# Fitting a minibinder to a helix and its neighbouring strands on a methyltransferase

A lone tyrosine, set on a strand beside a helix, is the only aromatic residue in this site on the methylated-DNA--[protein]-cysteine S-methyltransferase of Marinobacter persicus. The binder is a helical miniprotein of 77 residues. Every structure here, and every judgement that binding rises, falls or holds, is computed rather than measured.

Target sequence: MPTPSNQALYYATDHCFLGPMLAVWTENGLSSLKPFDSQSELKAHLVQQLSGERITPVDSARRKDLQRVLAAIENPGTPMPTLTLDLQGTSFQQEVWQAIREIPPGQTRTYTELARQLNKPKATRAVANACGANTIAVLIPCHRVVRSDGTPGGYRWGLARKKALLERETCPVSP

Starting binder: SISPEEKIVLKALADVIFLKKVGPRFLEFSEEEQRRILEEYRARLREIGFPYTDEEMEYARELVRERAREERERERQ

Computed backbone of the complex, before any changes:
Amino acid sequence: MPTPSNQALYYATDHCFLGPMLAVWTENGLSSLKPFDSQSELKAHLVQQLSGERITPVDSARRKDLQRVLAAIENPGTPMPTLTLDLQGTSFQQEVWQAIREIPPGQTRTYTELARQLNKPKATRAVANACGANTIAVLIPCHRVVRSDGTPGGYRWGLARKKALLERETCPVSP
Amino acid sequence: SISPEEKIVLKALADVIFLKKVGPRFLEFSEEEQRRILEEYRARLREIGFPYTDEEMEYARELVRERAREERERERQ
Repeated sequence: MPTPSNQALYYATDHCFLGPMLAVWTENGLSSLKPFDSQSELKAHLVQQLSGERITPVDSARRKDLQRVLAAIENPGTPMPTLTLDLQGTSFQQEVWQAIREIPPGQTRTYTELARQLNKPKATRAVANACGANTIAVLIPCHRVVRSDGTPGGYRWGLARKKALLERETCPVSP
Repeated sequence: SISPEEKIVLKALADVIFLKKVGPRFLEFSEEEQRRILEEYRARLREIGFPYTDEEMEYARELVRERAREERERERQ
């Protein structure tokens, strides 16, 4: 949990097939990447940030980083750039997110498999909850975590987006 | 005229002001004080590239007032 509420935040907006996108950085790295259903919902979210934190537009380097990330989201054959992420969660959440980051596009893991990988085989529900706490869409690819029965399970940003991401990653030249 | 899209944003602003700043006591402030509170947020919005007109800020002020009236009516029941 970040302690100082005056931590400087930097933001950029753009769009991709997931919709309008908002990226937020701290001094320590990218802390949030989120799709929205509309530009107005994205703006409403930024307005809510004004209640607690100072937020300013990013510099050109971070904007180019966002452009490269979105290009890789659009075309999974394009290498995803390596960005420093500011993972803001419990130790367990961060363990889950780091394990998920290792799942390449075109592959999936089950919640049960991740729990076993973490040497916590009885923690399947807790792994799923950690996926729901993810604030960094696609770069922490919790859309690649599915149920053991082959159904997709939930997704913080909606099942339609999860399915679209998975489909695009298995057929990367298909729009 | 204020687009439906901007009304969504202005509603979010009004909710922030009501929930985080003023509550139902907003109605106890003079109209001048109410506008000064809104102007504080307007200035912060301008700094991040979201300039709003006087009309839009008056719309947001009315939303805060309406939210406060609803809360007062709920408390009376």

At the start, binder helix 1 lays Val9, Ala12, Leu13, Val16 and Lys20 along the target helix from Ser40 to Ser51, while its Glu6 forms a salt bridge with target Lys43. On binder helix 3, Arg44 and Leu45 meet target Leu50, and Ile48 reaches the target's strand residues Tyr11 and Ile55. Phe50, in the binder loop that follows, rests against target Lys43 and Leu46. Each trial is compared with the baseline, the best design so far.

## The two contact helices and the adjoining loop

Is R44E+L45K+F50P harmful or helpful to the complex? It is predicted to be very harmful, and no reliable pose emerges. In the baseline, binder Arg44 hydrogen-bonds to the backbone of target Leu50, while binder Leu45 and Phe50 cover largely nonpolar surface. Two new charged side chains and a proline probably suit this patch poorly, though the blame cannot be divided.

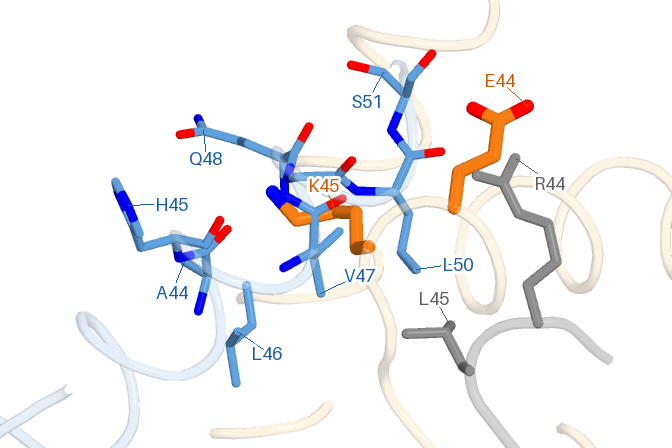
R44E and L45K overlaid on the earlier pose near target Leu46, Val47 and Leu50, with old side chains gray, new ones orange and target residues blue. These views use one predicted model apiece and draw its polar contacts as dashes; the text follows the consensus of the predictions, so the two can differ.

What verdict would you give I8F+K20M+E32A? Favourable; predicted binding goes up, and this becomes the baseline. On binder helix 1, Ile8 only grazes target Ser40 and Ala44, whereas the larger Phe8 lies against both and against Glu41. Binder Met20 keeps the contact with target Ser51, and position 32 on helix 3 stays out of the interface. The ring's wider coverage is a plausible cause, but it is not tested alone.

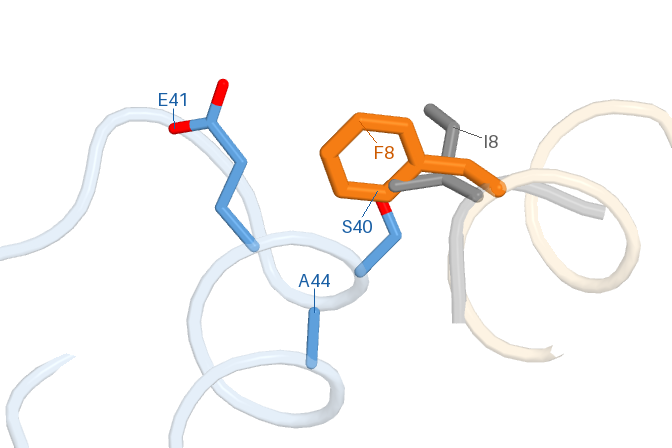
I8F beside target Ser40, Glu41 and Ala44.

## Around the edge of the interface

Is Y52F likely to be harmful to binding? Yes, the prediction is worse, so tyrosine stays. Neither ring at this binder loop position touches the target steadily, but nearby binder Phe50 loses the contact it has in the baseline with target Val47. The hydroxyl may help hold the loop in shape.

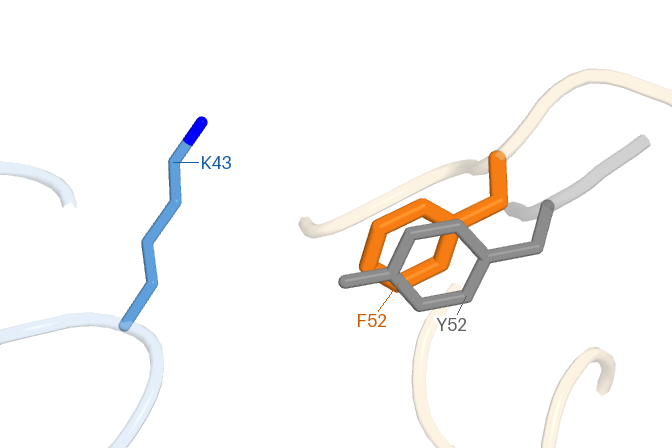
Y52F with target Lys43.

Is this binder improved by P24S? It appears not; predicted binding hardly moves, and the baseline stands. Neither proline nor serine at this spot on binder helix 2 has a lasting target contact, which fits the flat result.

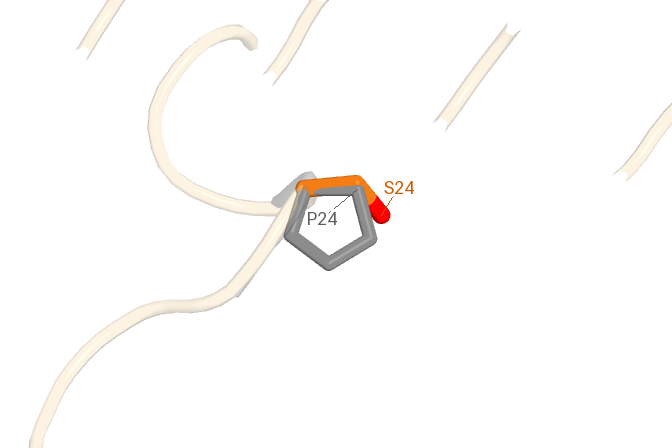
P24S, with the old binder overlaid on the new pose and no target residue close enough to draw.

Is the V22G+L38M variant an improvement over the baseline? Yes, a predicted improvement, and both changes carry forward. Binder position 22 lies in a loop and position 38 on helix 3, and neither engages the target before or after. Glycine allows more backbone shapes and methionine is more flexible than leucine, but the contacts do not explain the gain.

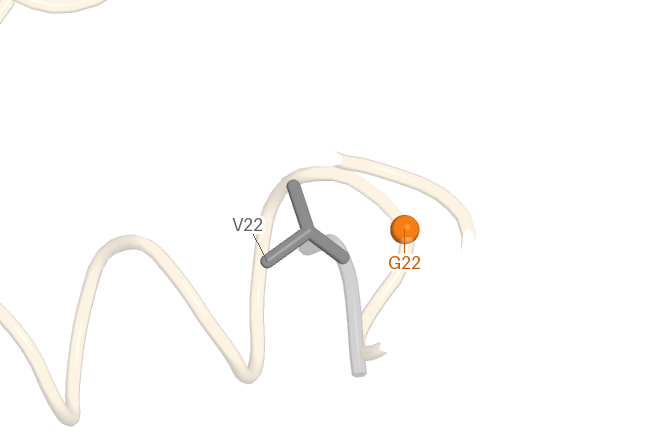
V22G, with no target residue near enough to show.

## Helix 3 and the loop that follows it

Which direction does binding move with F50L? Nowhere; it is predicted to stay about flat, and phenylalanine is retained. In the binder loop, Phe50 touches target Lys43, Leu46 and Val47, while leucine keeps only Lys43. Binder Val16 meanwhile picks up target Val47, which may offset the smaller side chain's shorter reach.

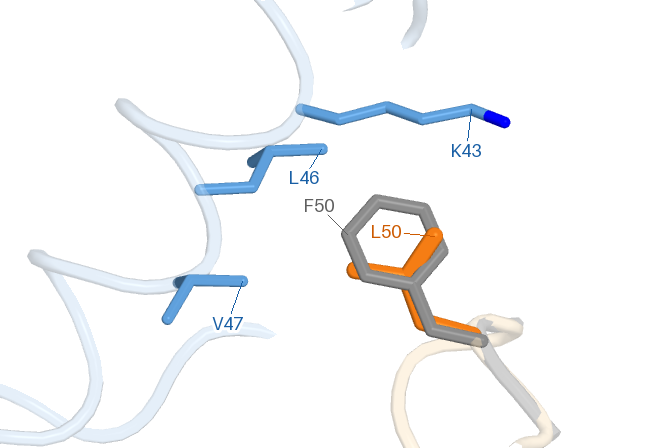
F50L beside target Lys43, Leu46 and Val47.

Is G49E harmful or helpful to the complex? Helpful, by prediction, and it joins the baseline. The binder's loop glycine merely brushes target Tyr11. Glutamate settles against target Pro57, and neighbouring binder Ile48 now packs against target Tyr11. No new salt bridge appears, so the benefit probably comes from a closer fit to the strands.

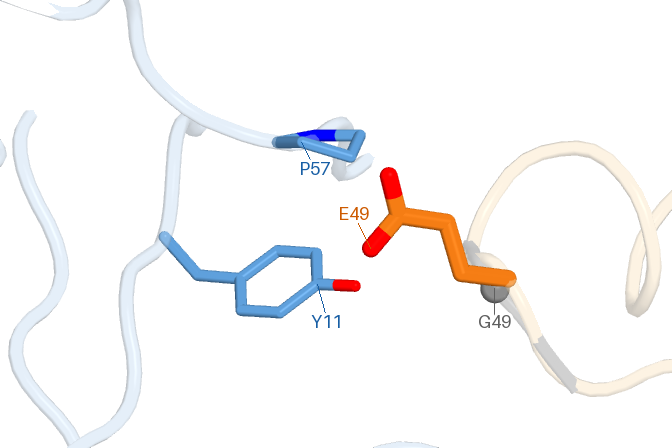
G49E with target Tyr11 and Pro57.

What verdict would you give Y41F+I48P? Unfavourable; computed binding drops sharply, and the binder cannot be placed with confidence. Both changes are on binder helix 3, where Tyr41 only skims target Leu50. Binder Ile48 does much more, making a backbone hydrogen bond to target Tyr11 and nestling among Tyr11, Leu46 and Ile55. Proline tends to distort helices and is the likelier culprit, although the pair is not separated.

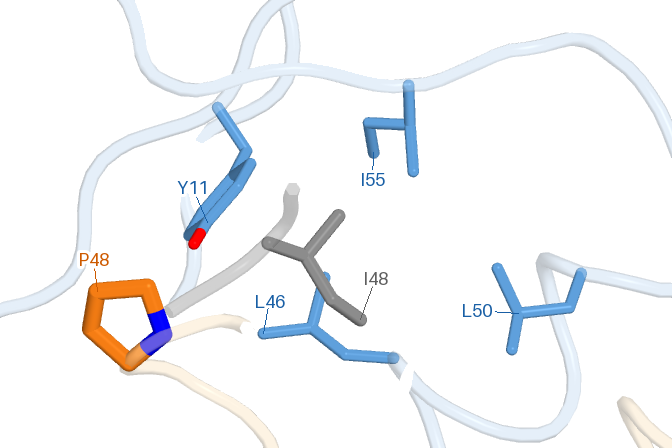
I48P overlaid on the earlier pose, with target Tyr11, Leu46, Leu50 and Ile55.

Is L45F+E47R likely to be harmful to binding? Yes, the predicted harm is large. On binder helix 3, Phe45 keeps target Leu50 and adds Val47, while Arg47 gives up the glutamate's faint contact with target Arg54 and Pro57. Elsewhere, binder Val16, Met20 and Ile48 lose their packing against target Leu50, Ser51 and Tyr11, respectively. The bulkier ring may wedge the surfaces apart, and the new arginine may repel target Arg54.

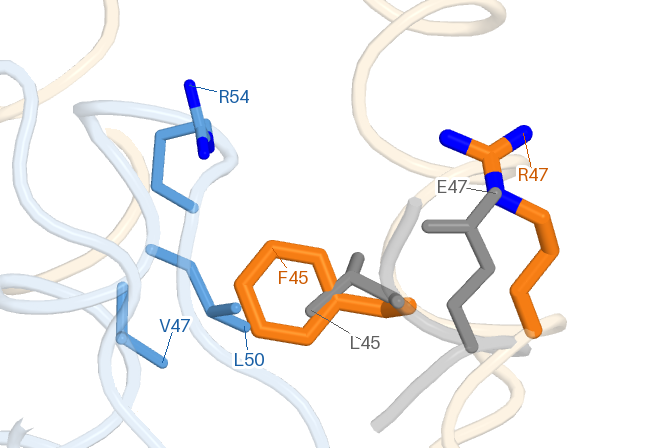
L45F and E47R near target Val47, Leu50 and Arg54.

## Along the target helix

Is this binder improved by A12D? It appears not; predicted binding worsens greatly. On binder helix 1, aspartate still meets target Ala44 as alanine does, but binder Val16 loses target Gln48 and binder Ile48 loses target Leu46. A carboxylate pressed against a methyl group probably sheds water with little in return, and may nudge the whole binder aside.

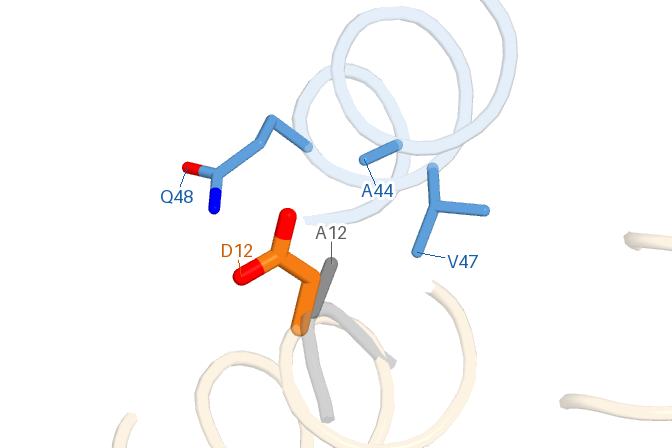
A12D with target Ala44, Val47 and Gln48.

Is the L45V+E47V+F50D variant an improvement over the baseline? No, it is modelled as a long step backward, with no dependable pose. In the baseline, binder Leu45 covers target Leu50, binder Phe50 covers target Lys43, Leu46 and Val47, and binder Glu47 is marginal. Aspartate is a poor match for that nonpolar patch, and two valines may weaken helix 3. Either or both could account for the loss.

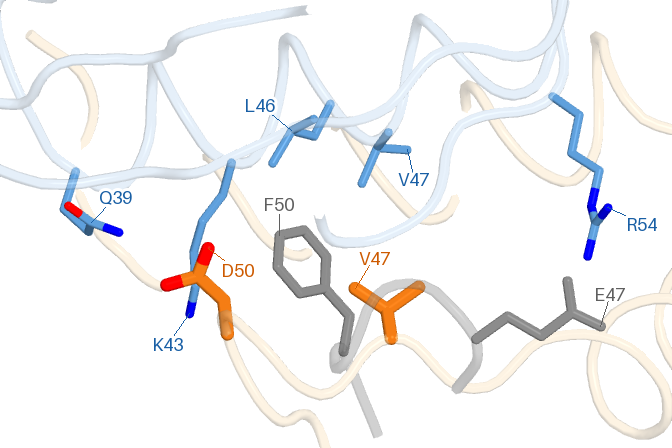
F50D and E47V overlaid on the earlier pose near target Lys43, Leu46, Val47 and Arg54.

Which direction does binding move with V16Y+R44K? Steeply downward, according to the prediction. On binder helix 1, Tyr16 keeps target Leu50 and Ser51 and adds a hydrogen bond to the Ser51 backbone, but leaves Gln48. On helix 3, Lys44 loses both the arginine's hydrogen bond and its packing at target Leu50. Binder Met20 and Ile48 also part from target Ser51 and Leu46, respectively. The new hydrogen bond apparently cannot repay these losses.

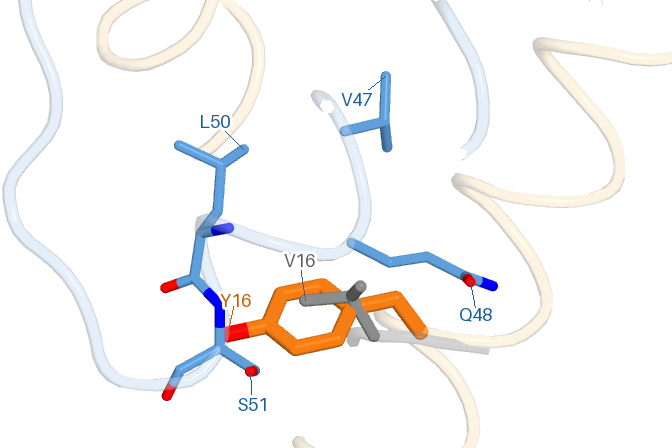
V16Y beside target Val47, Gln48, Leu50 and Ser51.

Is E6R+F50M harmful or helpful to the complex? Neither; it is computed to be roughly neutral and is not kept. Arg6 on binder helix 1 forfeits the salt bridge to target Lys43. In the loop, binder Met50 holds target Lys43 and Val47 but not Leu46, and binder Val16 gains target Val47. The salt bridge seems dispensable, at least in this pairing.

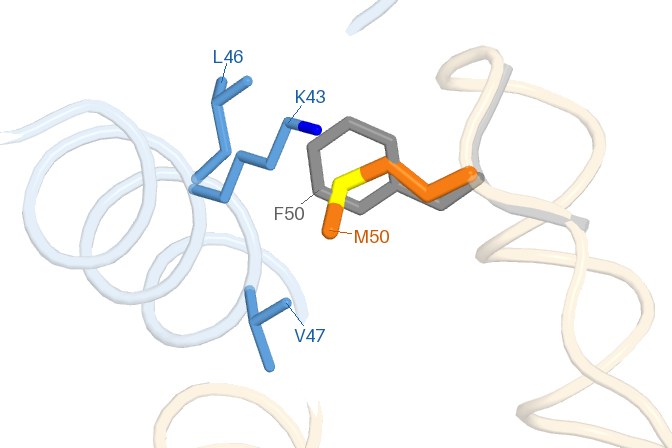
F50M with target Lys43, Leu46 and Val47.

What verdict would you give E5N+L13E+V16L? Strongly unfavourable; expected binding falls, and no convincing pose is found. On baseline helix 1, Glu5 scarcely reaches target Ser40, Leu13 covers target Val47, and Val16 fits against target Gln48, Leu50 and Ser51. Facing a valine with a charge is probably costly, and leucine may crowd binder position 16, but neither effect is isolated.

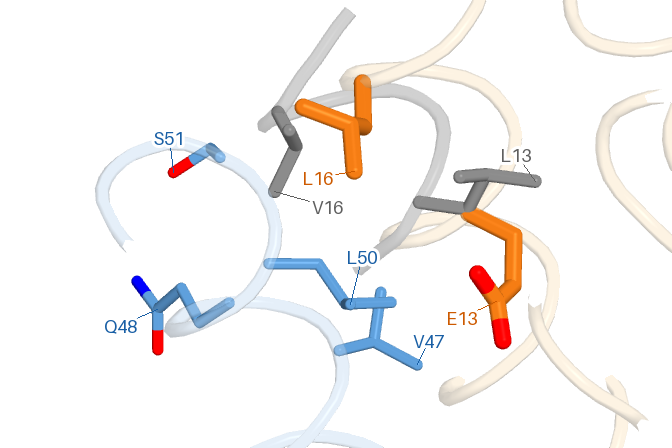
V16L and L13E with target Val47, Gln48, Leu50 and Ser51.

## The target strands and the face of helix 1

Is I48V+E49Q likely to be harmful to binding? Yes, predicted binding is weaker. At the end of binder helix 3, Val48 keeps the backbone hydrogen bond to target Tyr11 and the packing with Tyr11 and Ile55, but falls short of Leu46. Binder Gln49 only brushes target Tyr11 and Pro57, where glutamate rests on the proline. Both changes loosen contacts, so either could contribute.

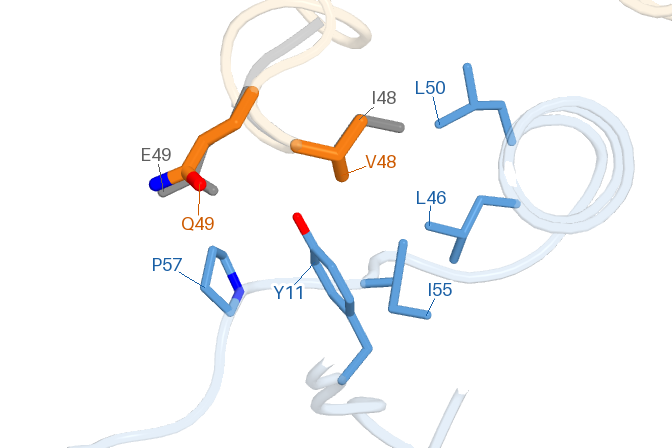
I48V and E49Q near target Tyr11, Leu46, Ile55 and Pro57.

Is this binder improved by F8Y? It appears not; the prediction is essentially unchanged, and phenylalanine stays. Either ring on binder helix 1 lies over target Ser40, Glu41 and Ala44, suggesting that the hydroxyl adds little.

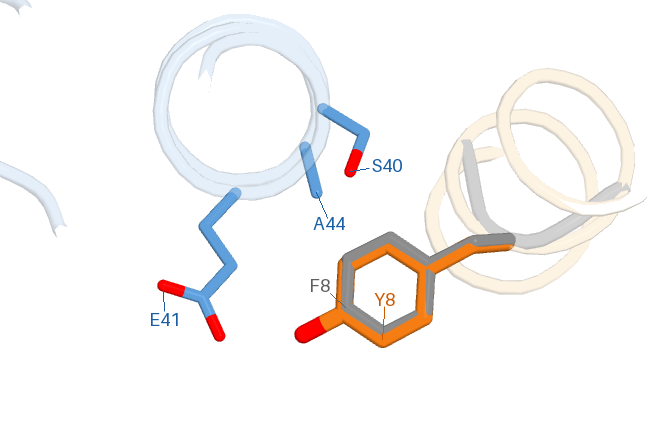
F8Y beside target Ser40, Glu41 and Ala44.

Is the A12Y+M20Y+I48Y variant an improvement over the baseline? No, it is a major predicted setback. On binder helix 1, Tyr12 touches target Gln48 as well as Ala44, and Tyr20 stays on target Ser51. On helix 3, Tyr48 keeps target Ile55 and gains Leu50, but loses Leu46 and Tyr11, including the hydrogen bond. Binder Val16 also leaves target Gln48 and Leu50. Together, the rings seem too bulky for the existing fit.

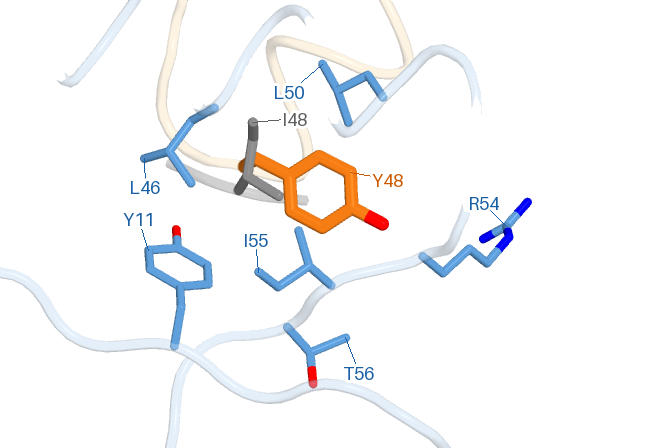
I48Y with target Tyr11, Leu46, Leu50 and Ile55.

## The whole interface

The best design carries I8F+K20M+V22G+E32A+L38M+G49E. It is predicted to bind far better than the start, with a confidently modelled interface.

Final binder: SISPEEKFVLKALADVIFLMKGGPRFLEFSEAEQRRIMEEYRARLREIEFPYTDEEMEYARELVRERAREERERERQ

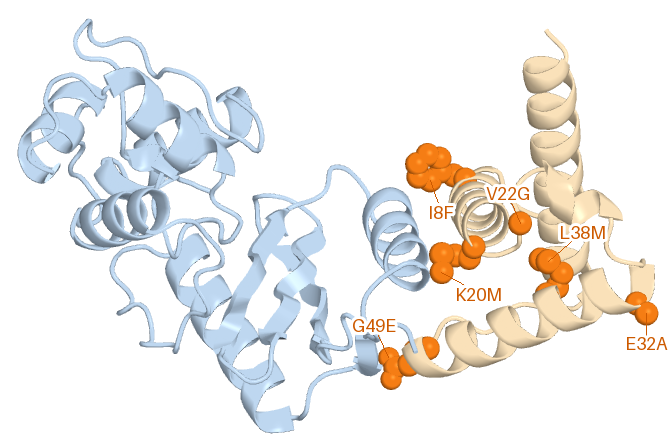
The final complex, with the target pale blue, the binder pale orange and side chains that differ from the start as orange spheres.

Along the target helix, the predictions favor a mostly nonpolar binder face. Position 8 takes phenylalanine or tyrosine over target Ser40, Glu41 and Ala44, and position 12 is best left small and uncharged. Binder Val9, Leu13, Val16 and Met20 continue the stripe, while Arg44 and Leu45 hold target Leu50, though none of these is changed alone.

Toward the strands, the predictions favor binder Ile48 with its backbone hydrogen bond to target Tyr11, and binder Glu49 against target Pro57. They also favor a sizeable hydrophobic residue at binder position 50, whether phenylalanine, leucine or methionine, with Tyr52 kept nearby. They disfavor aspartate at binder position 12 and, on the evidence of combined changes, charges at 13, 45 or 50, proline at 48 or 50, and aromatic rings at 12, 16, 45 or 48.